Client: The target is inositol 2-dehydrogenase from Burkholderiaceae, or possibly one domain of it.

Target sequence: MRNELRVAVVGAGLMGSDHVERLANRIAGASVVAVVDVDAERAQRVASKAPGAIAATELGSLLTGDRIDAVVIATPGFLHEKTLLQAIEQGKPILCEKPLTPDAASSWRIIEEEQKIGRKLIQVGFMRRFDREYRQLRRLIESREMGDTLMLHFSHRNAVSPSSFTSQMLINDSVVHEFDGVRYLTGEEITTVQVRLGRPTRHAHHGQHDPQQVLMETESGILVDVEIFVNAQFGYQVAAQAVFEDGIVDIGNDIGPYIRSSGRWGGAVPPSFVERFNDAFNLELQTWVDAAREGTVNGPSAWDGYATAACCEAGVAAQKTGQKVKVALNEKPALYSDEKVATAA

Starting minibinder sequence: GFTAEEIEFYIKQYLFQLFEVMMFHQEMGGEISDDVRQELKDLIKLLKKLFPDADEELYEKIMDKIENMKTFDVESFDELMDLVDEFFDSVR

Predicted complex (target, then binder):
Amino acid sequence: MRNELRVAVVGAGLMGSDHVERLANRIAGASVVAVVDVDAERAQRVASKAPGAIAATELGSLLTGDRIDAVVIATPGFLHEKTLLQAIEQGKPILCEKPLTPDAASSWRIIEEEQKIGRKLIQVGFMRRFDREYRQLRRLIESREMGDTLMLHFSHRNAVSPSSFTSQMLINDSVVHEFDGVRYLTGEEITTVQVRLGRPTRHAHHGQHDPQQVLMETESGILVDVEIFVNAQFGYQVAAQAVFEDGIVDIGNDIGPYIRSSGRWGGAVPPSFVERFNDAFNLELQTWVDAAREGTVNGPSAWDGYATAACCEAGVAAQKTGQKVKVALNEKPALYSDEKVATAA
Amino acid sequence: GFTAEEIEFYIKQYLFQLFEVMMFHQEMGGEISDDVRQELKDLIKLLKKLFPDADEELYEKIMDKIENMKTFDVESFDELMDLVDEFFDSVR
């Protein structure tokens, strides 16, 4: 391996541009050598943010030369499968933004191709696994110092949503993060999902059920509930409480500086996920670079992408029927049977 | 490959993800930045590549909306989504 991992970033939108900026300026051990986008002007603009990076309109020709060690995929999700297959065929380490692919069936096809390579190549962009408090909670759960974990309670709140944000999108685009979070925190698969639609807020859009309650059970019987609330008005919050036999742990409730002014006191609520997870994005990329240089994956795998897609499908079905729905997973391949998800991060 | 309906679903999901990221840069009701404007234009250019026979007048209407958008807020985003809906109606 060269001293630095030479990275091609595919997709020069906001997320891809953010990754280029972080890789160029904040991450050790990597350099951005190419930016790929079907729009040549966009590729050039983003490439100019990384010294020496070239712009390209296709990935294939770059992969067969001696220019690229690894690939970041930040295109729209429906474009992921083709790009993933190109990089897998060349045995290149991949960071692929969530979703791995848009559905469980196409994610399974990626798993089949990665298995043919015989080693893990893919880290999926579930950045919450790299949040300091999520990682601290995972360690407390693993240590069992407070006994077994019995329940998890999540709050996931956005200030506003556009009127086109549907009831299904509360599952597919919001609760998807809690599906991955639960699997990360517990080290277990989610076995069932149920969705309860309650009294809507007056701020809900026509046909949108907001807030919703999402209920899950894990393999060992841990009970999980998620409050998903996309028109909370007051800001952005992602918080959790873990209930143990001998303790309680709360995360995600940091309100910043404690302020006293004008006869009131309290803290600030972040306006968006960017402030809440800025350090997680940096750690996600650094972990990926470090692991890729060693020929390993030390973060969410293609299996995690597949399992999360399956959870979302069960969640949408549960939302439609009001019934408890079993999460349908194929048998987990031996390639992914390491027991500790993202433990080195 | 994907049908027009499948592409529509995923493009709209991508637009929502973009809306969430843009909220950080714009705050509700603030001026739209050049970066945000360019990202919206680039997405619509991608749609034209995916549907090269699409109605040119409708494509220009969407690009004009993006060019003239001064604020990035729920109302502005919803107006854009209405035009995107019309685009996908025309290619289905």

Consultant: Every structure and outcome here is computed rather than measured, with each effect taken from a comparison of predicted interfaces.

Client: The first step is D42I, in the binder's second helix. What does it do?

Consultant: The modelled interaction gets much stronger. The binder's D42 forms salt bridges with the target's R42 and R45, but it also sits close to the target's D39, a like charge. Isoleucine gives up those bridges and rests against the target's D39 and R42. Elsewhere, the binder's D35 picks up a salt bridge to R45, its Q38 meets the target's R42, and its Y10 gains a hydrogen bond to the target's D103. Trading repulsion for nonpolar contact probably helps, especially as another acid now pairs with R45. D42I is carried forward in the running best.

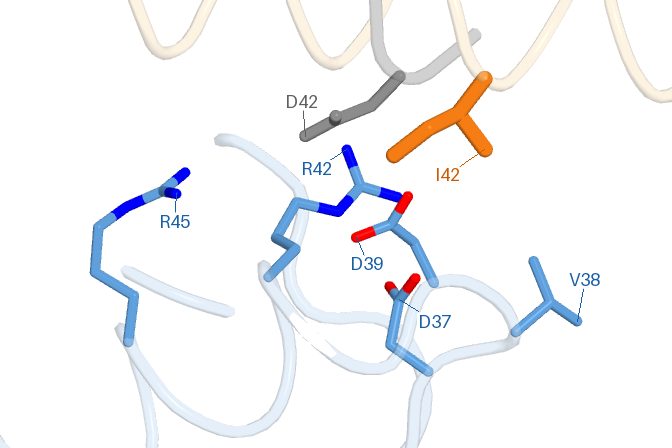
D42I near the target's D39, R42 and R45, with the old side chain in gray, the new one in orange and target residues in blue. Each close-up shows one of several predicted models, with close polar atoms joined by dashes; the text follows the consensus of the predictions, so the two can differ.

Client: What about F77K, in the fourth helix?

Consultant: It is far inferior to the running best by the score. The binder's F77 lies against P162, in a target loop, and with lysine there the binder can no longer be placed reliably. Aromatic rings stack well on proline, so the likely cost is replacing a flat, nonpolar face with a flexible, charged chain. F77 stays.

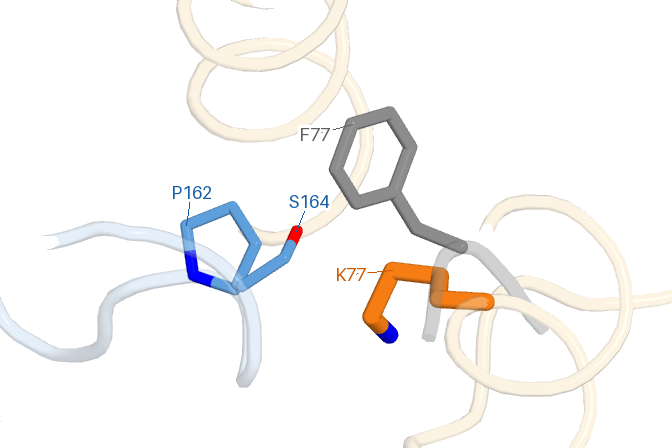
F77K beside the target's P162 and S164.

Client: And D78E, the next position along?

Consultant: That greatly weakens the modelled interaction. The binder's D78 touches the target's P162 and S163, hydrogen bonding to both the backbone and side chain of the serine. Glutamate still touches S163 but loses those bonds and the proline contact. Farther away, the binder's Y10 loses its bond to D103, and its Q38 loses hold of the target's R42 and R45. Since the charge is unchanged, I infer that length matters: one extra carbon puts the carboxylate out of register with the loop.

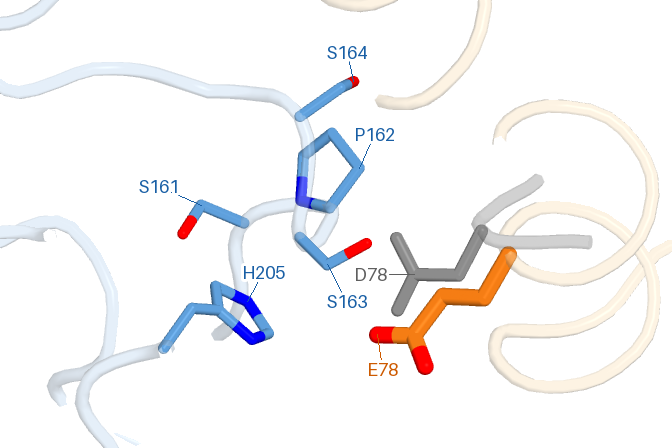
D78E with the target's S161, P162, S163, S164 and H205.

Client: How does E39Q fare, in the second helix?

Consultant: By the score it is much inferior. The binder's E39 sits against the target's G13, hydrogen bonds to the backbone of L14 and forms a salt bridge with the target's R42. With glutamine, the prediction settles on no dependable arrangement. Glutamine has nearly the same shape and can still hydrogen bond, which suggests that the negative charge is what this site needs.

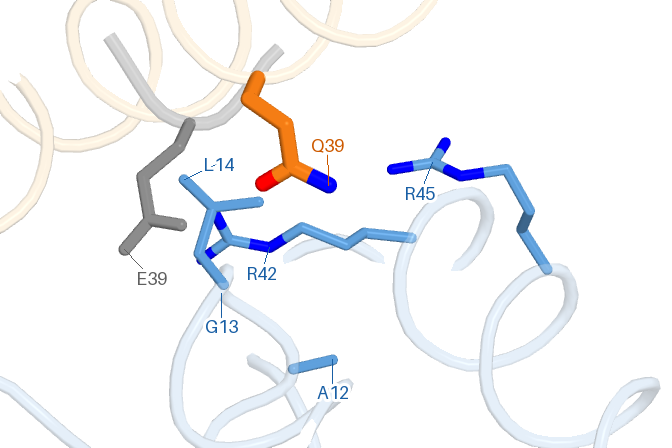
E39Q among the target's A12, G13, L14, R42 and R45.

Client: What happens with F77M?

Consultant: The modelled interaction gets weaker, though the drop is smaller than with lysine. Methionine only grazes the target's P162, where phenylalanine makes solid contact. Together, the two edits suggest that a nonpolar chain is a partial substitute, while a ring covers the proline better than either flexible side chain.

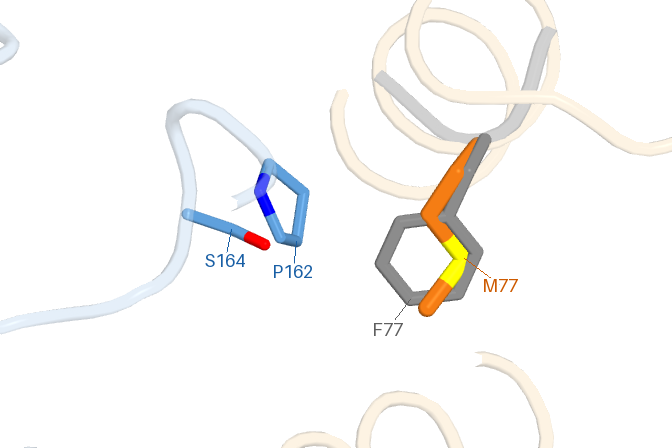
F77M next to the target's P162 and S164.

Client: The next step combines L18H+F24I+D78E. How does that compare?

Consultant: It comes out far inferior by the score. In the running best, the binder's L18, in the first helix, brushes the target's L14. Its F24, in the same helix, lies against the target's Y236 and F273, and its D78 holds S163. The variant has no trustworthy placement, so I cannot describe new contacts. D78E is already costly alone, which leaves the effects of the other two edits unknown.

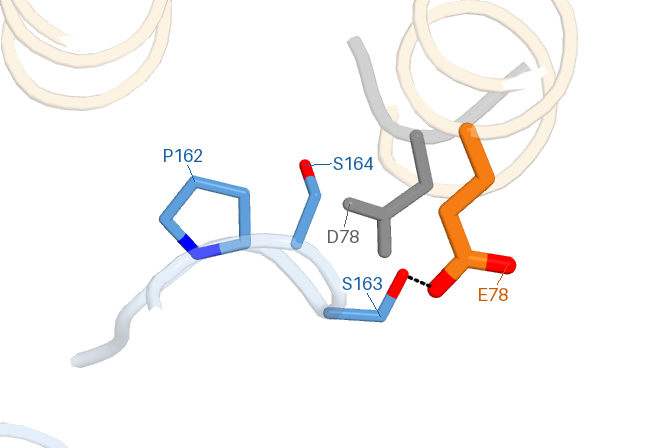
D78E, one edit of this step, with the target's P162, S163 and S164.

Client: What about L46D, in the second helix?

Consultant: The modelled interaction weakens sharply. The binder's L46 rests on the target's F78, and with aspartate the position of the binder becomes uncertain. A carboxylate gives up favorable contact with water when pressed against a phenyl ring and gets little back, which may explain the loss.

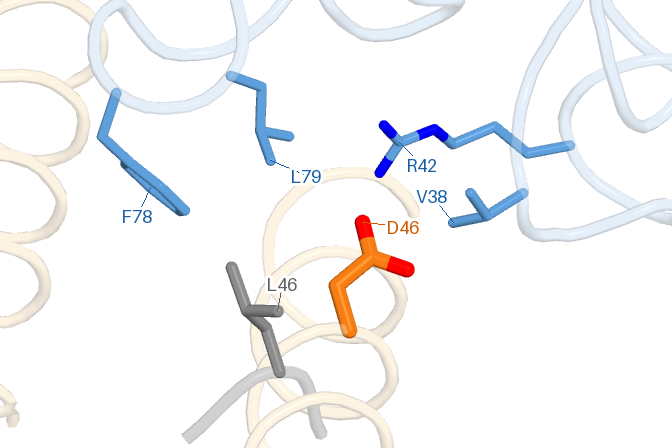
L46D near the target's V38, R42, F78 and L79.

Client: And Q38E, earlier in that helix?

Consultant: The modelled interaction is essentially unchanged. The binder's Q38 touches the target's R42 and hydrogen bonds to R45. Glutamate keeps the first contact and turns the second into a salt bridge. That brings no clear gain, perhaps because the binder's D35 already offers R45 a negative charge. The running best keeps Q38.

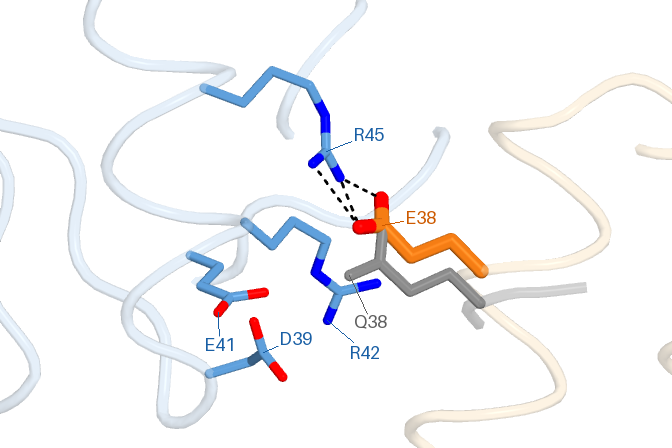
Q38E with the target's D39, E41, R42 and R45.

Client: What does L18W do in the first helix?

Consultant: It makes the modelled interaction much weaker. The binder's L18 has only light contact with the target's L14, yet tryptophan leaves the complex without a reliable arrangement. The large ring may crowd the interface or disturb the binder's own helices, but the contacts do not settle the cause. A light contact need not mean spare room.

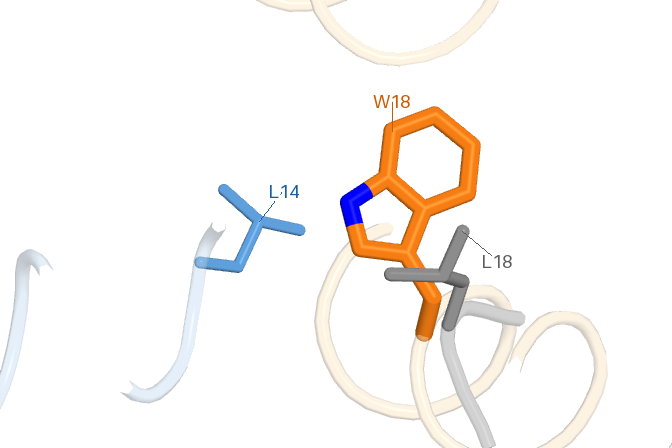
L18W beside the target's L14.

Client: How about L18F+E39F+F77M?

Consultant: The score puts that combination far below the running best. It alters the binder's contacts with the target's L14, with G13 and R42, and with P162, and no convincing placement emerges. F77M is unfavorable alone, and E39F removes the charge that step four points to. Either could contribute, so this says little about L18F itself.

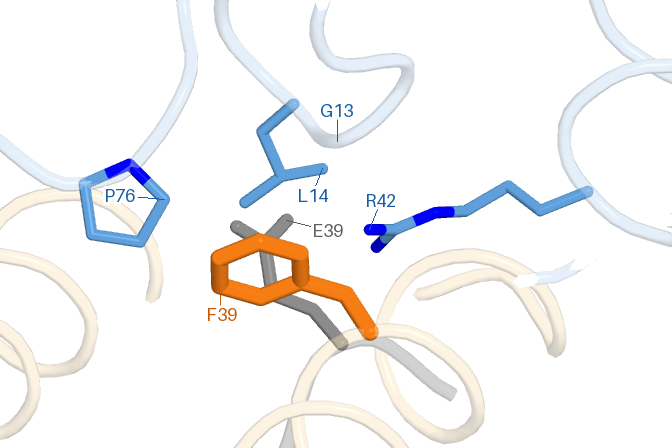
E39F, with the variant laid onto the earlier design's pose, near the target's G13, L14, R42 and P76.

Client: What is the outcome for L46N?

Consultant: Much weaker, in the modelled interaction. As with aspartate, replacing the leucine that meets the target's F78 leaves the binder's placement unresolved. Asparagine is neutral, so charge alone cannot account for both results. Both replacements are polar and less suited to a helix than leucine, so I infer that this position needs a nonpolar side chain, for the contact, the fold or both.

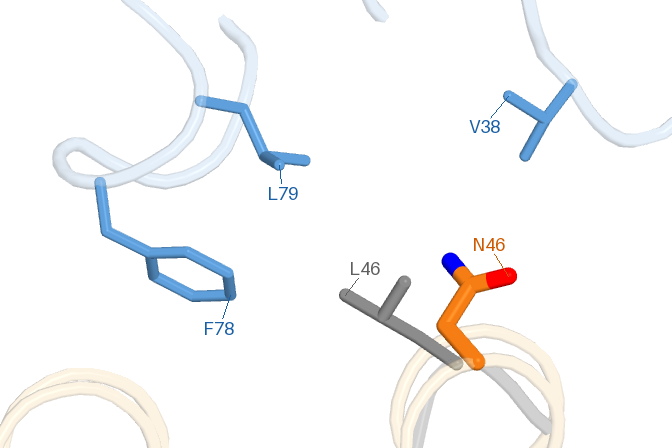
L46N, with the variant laid onto the earlier design's pose, near the target's V38, F78 and L79.

Client: And F24L, in the first helix?

Consultant: This edit is inferior by the score. The binder's F24 reaches the target's Y236 and F273, whereas leucine keeps only F273. Two hydrogen bonds also disappear elsewhere: binder Q13 to target D173, and binder E39 to the backbone of target L14. The smaller side chain probably fills this aromatic patch less well and lets the binder shift.

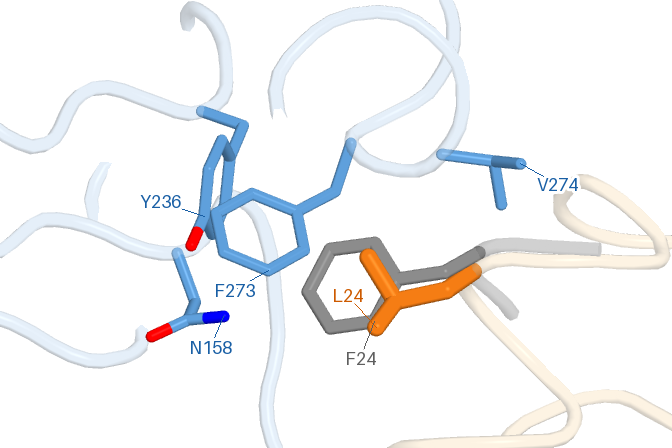
F24L among the target's N158, Y236, F273 and V274.

Client: What comes of Q13K+E39M+M81K?

Consultant: The modelled interaction becomes far weaker. Before the edits, the binder's Q13, in the first helix, hydrogen bonds to the target's D173. Its E39 pairs with the target's R42, and its M81, in the fourth helix, touches S164. Afterward, the binder has no dependable position. Lysine could in principle pair with D173, but nothing here shows that it does. Losing the charge on E39 is a plausible cause, although the three edits cannot be separated.

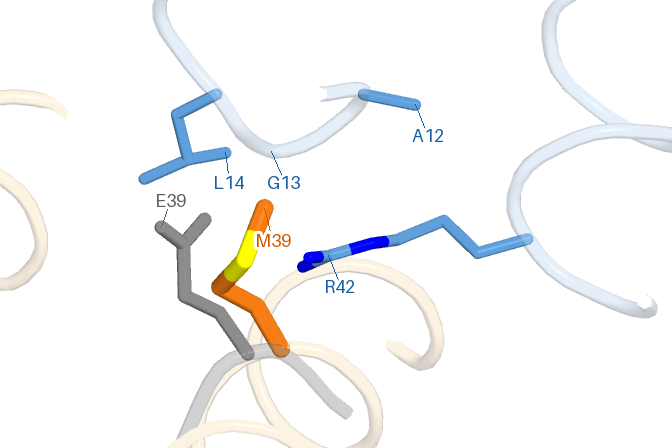
E39M, with the variant laid onto the earlier design's pose, near the target's A12, G13, L14 and R42.

Client: How does F2Y+H25K+Q26G compare?

Consultant: It is superior by the score. In the binder's opening loop, F2 only skims the target's F78, while tyrosine makes fuller contact. Late in the first helix, H25 brushes the target's V274, and lysine lightly touches both V274 and S272. In the following loop, Q26 has no consistent partner, and glycine just reaches S272. Better ring contact could help, as could a more flexible turn, but no edit is isolated, so none gets the credit. All three join D42I in the running best.

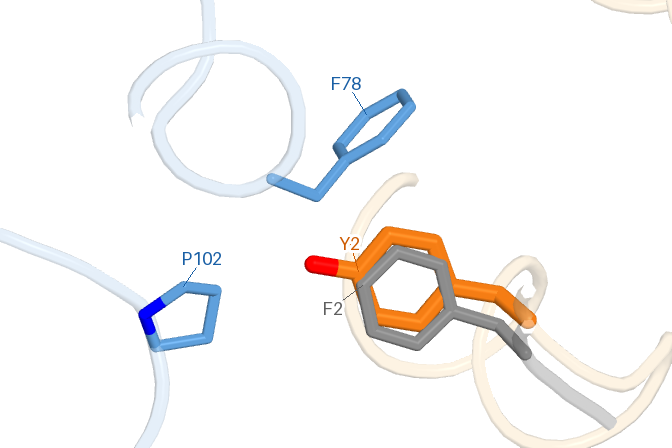
F2Y, one edit of this step, with the target's F78 and P102.

Client: What about V21Y, in the first helix?

Consultant: The modelled interaction gets stronger. The binder's V21 hardly reaches the target's L14, whereas tyrosine lies against both L14 and M15. Its longer, flat side chain appears to span a gap and cover nonpolar surface that valine cannot. The contrast with L18W suggests that the value of added bulk depends on where it points. V21Y is carried forward.

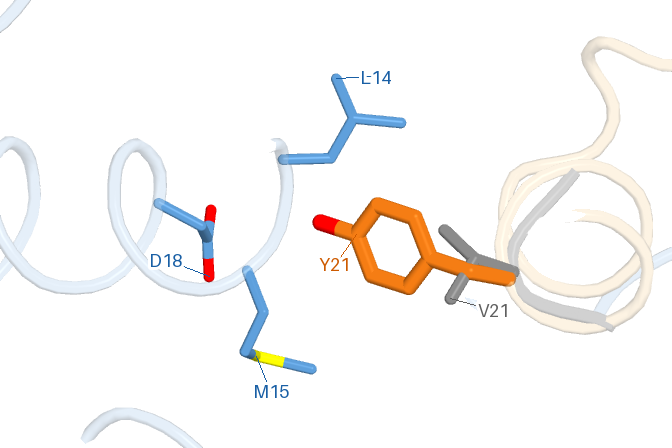
V21Y with the target's L14, M15 and D18.

Client: Which design is best overall?

Consultant: The one carrying F2Y+V21Y+H25K+Q26G+D42I. It is far superior to the start by the score, and its interface is predicted with confidence, though whether it really binds is unknown.

Final sequence: GYTAEEIEFYIKQYLFQLFEYMMFKGEMGGEISDDVRQELKILIKLLKKLFPDADEELYEKIMDKIENMKTFDVESFDELMDLVDEFFDSVR

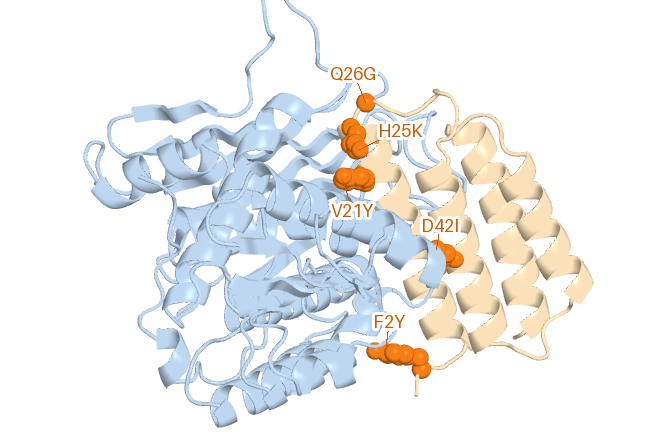
The whole final complex, with the target in pale blue, the binder in pale orange and side chains that differ from the start as orange spheres.

Client: So what does this target want from a binder?

Consultant: The predictions favor nonpolar coverage of several patches, together with precisely placed acids. The target's F78 is met by the binder's Y2, Y10, I11 and L46, and position 46 does best with leucine among the residues tried. The target's L14 and M15 suit tyrosine at binder position 21. Phenylalanine is favored at 77, against the target's P162, and at 24, which in the final design meets the target's F273, V274, F277 and F281.

Among polar contacts, the predictions favor glutamate at binder position 39, for the target's R42 and L14 backbone, and the shorter aspartate at 78, for S163. Position 38 accepts glutamine or glutamate. The binder's Q13 keeps its bond to D173, though it is never changed alone. Beside the target's D39, isoleucine is preferred to aspartate at binder position 42.

For the binder, the predictions argue against restoring that acid at 42, neutralizing E39, lengthening D78, putting a short polar residue at 46, placing tryptophan at 18, or giving up the rings at 24 and 77.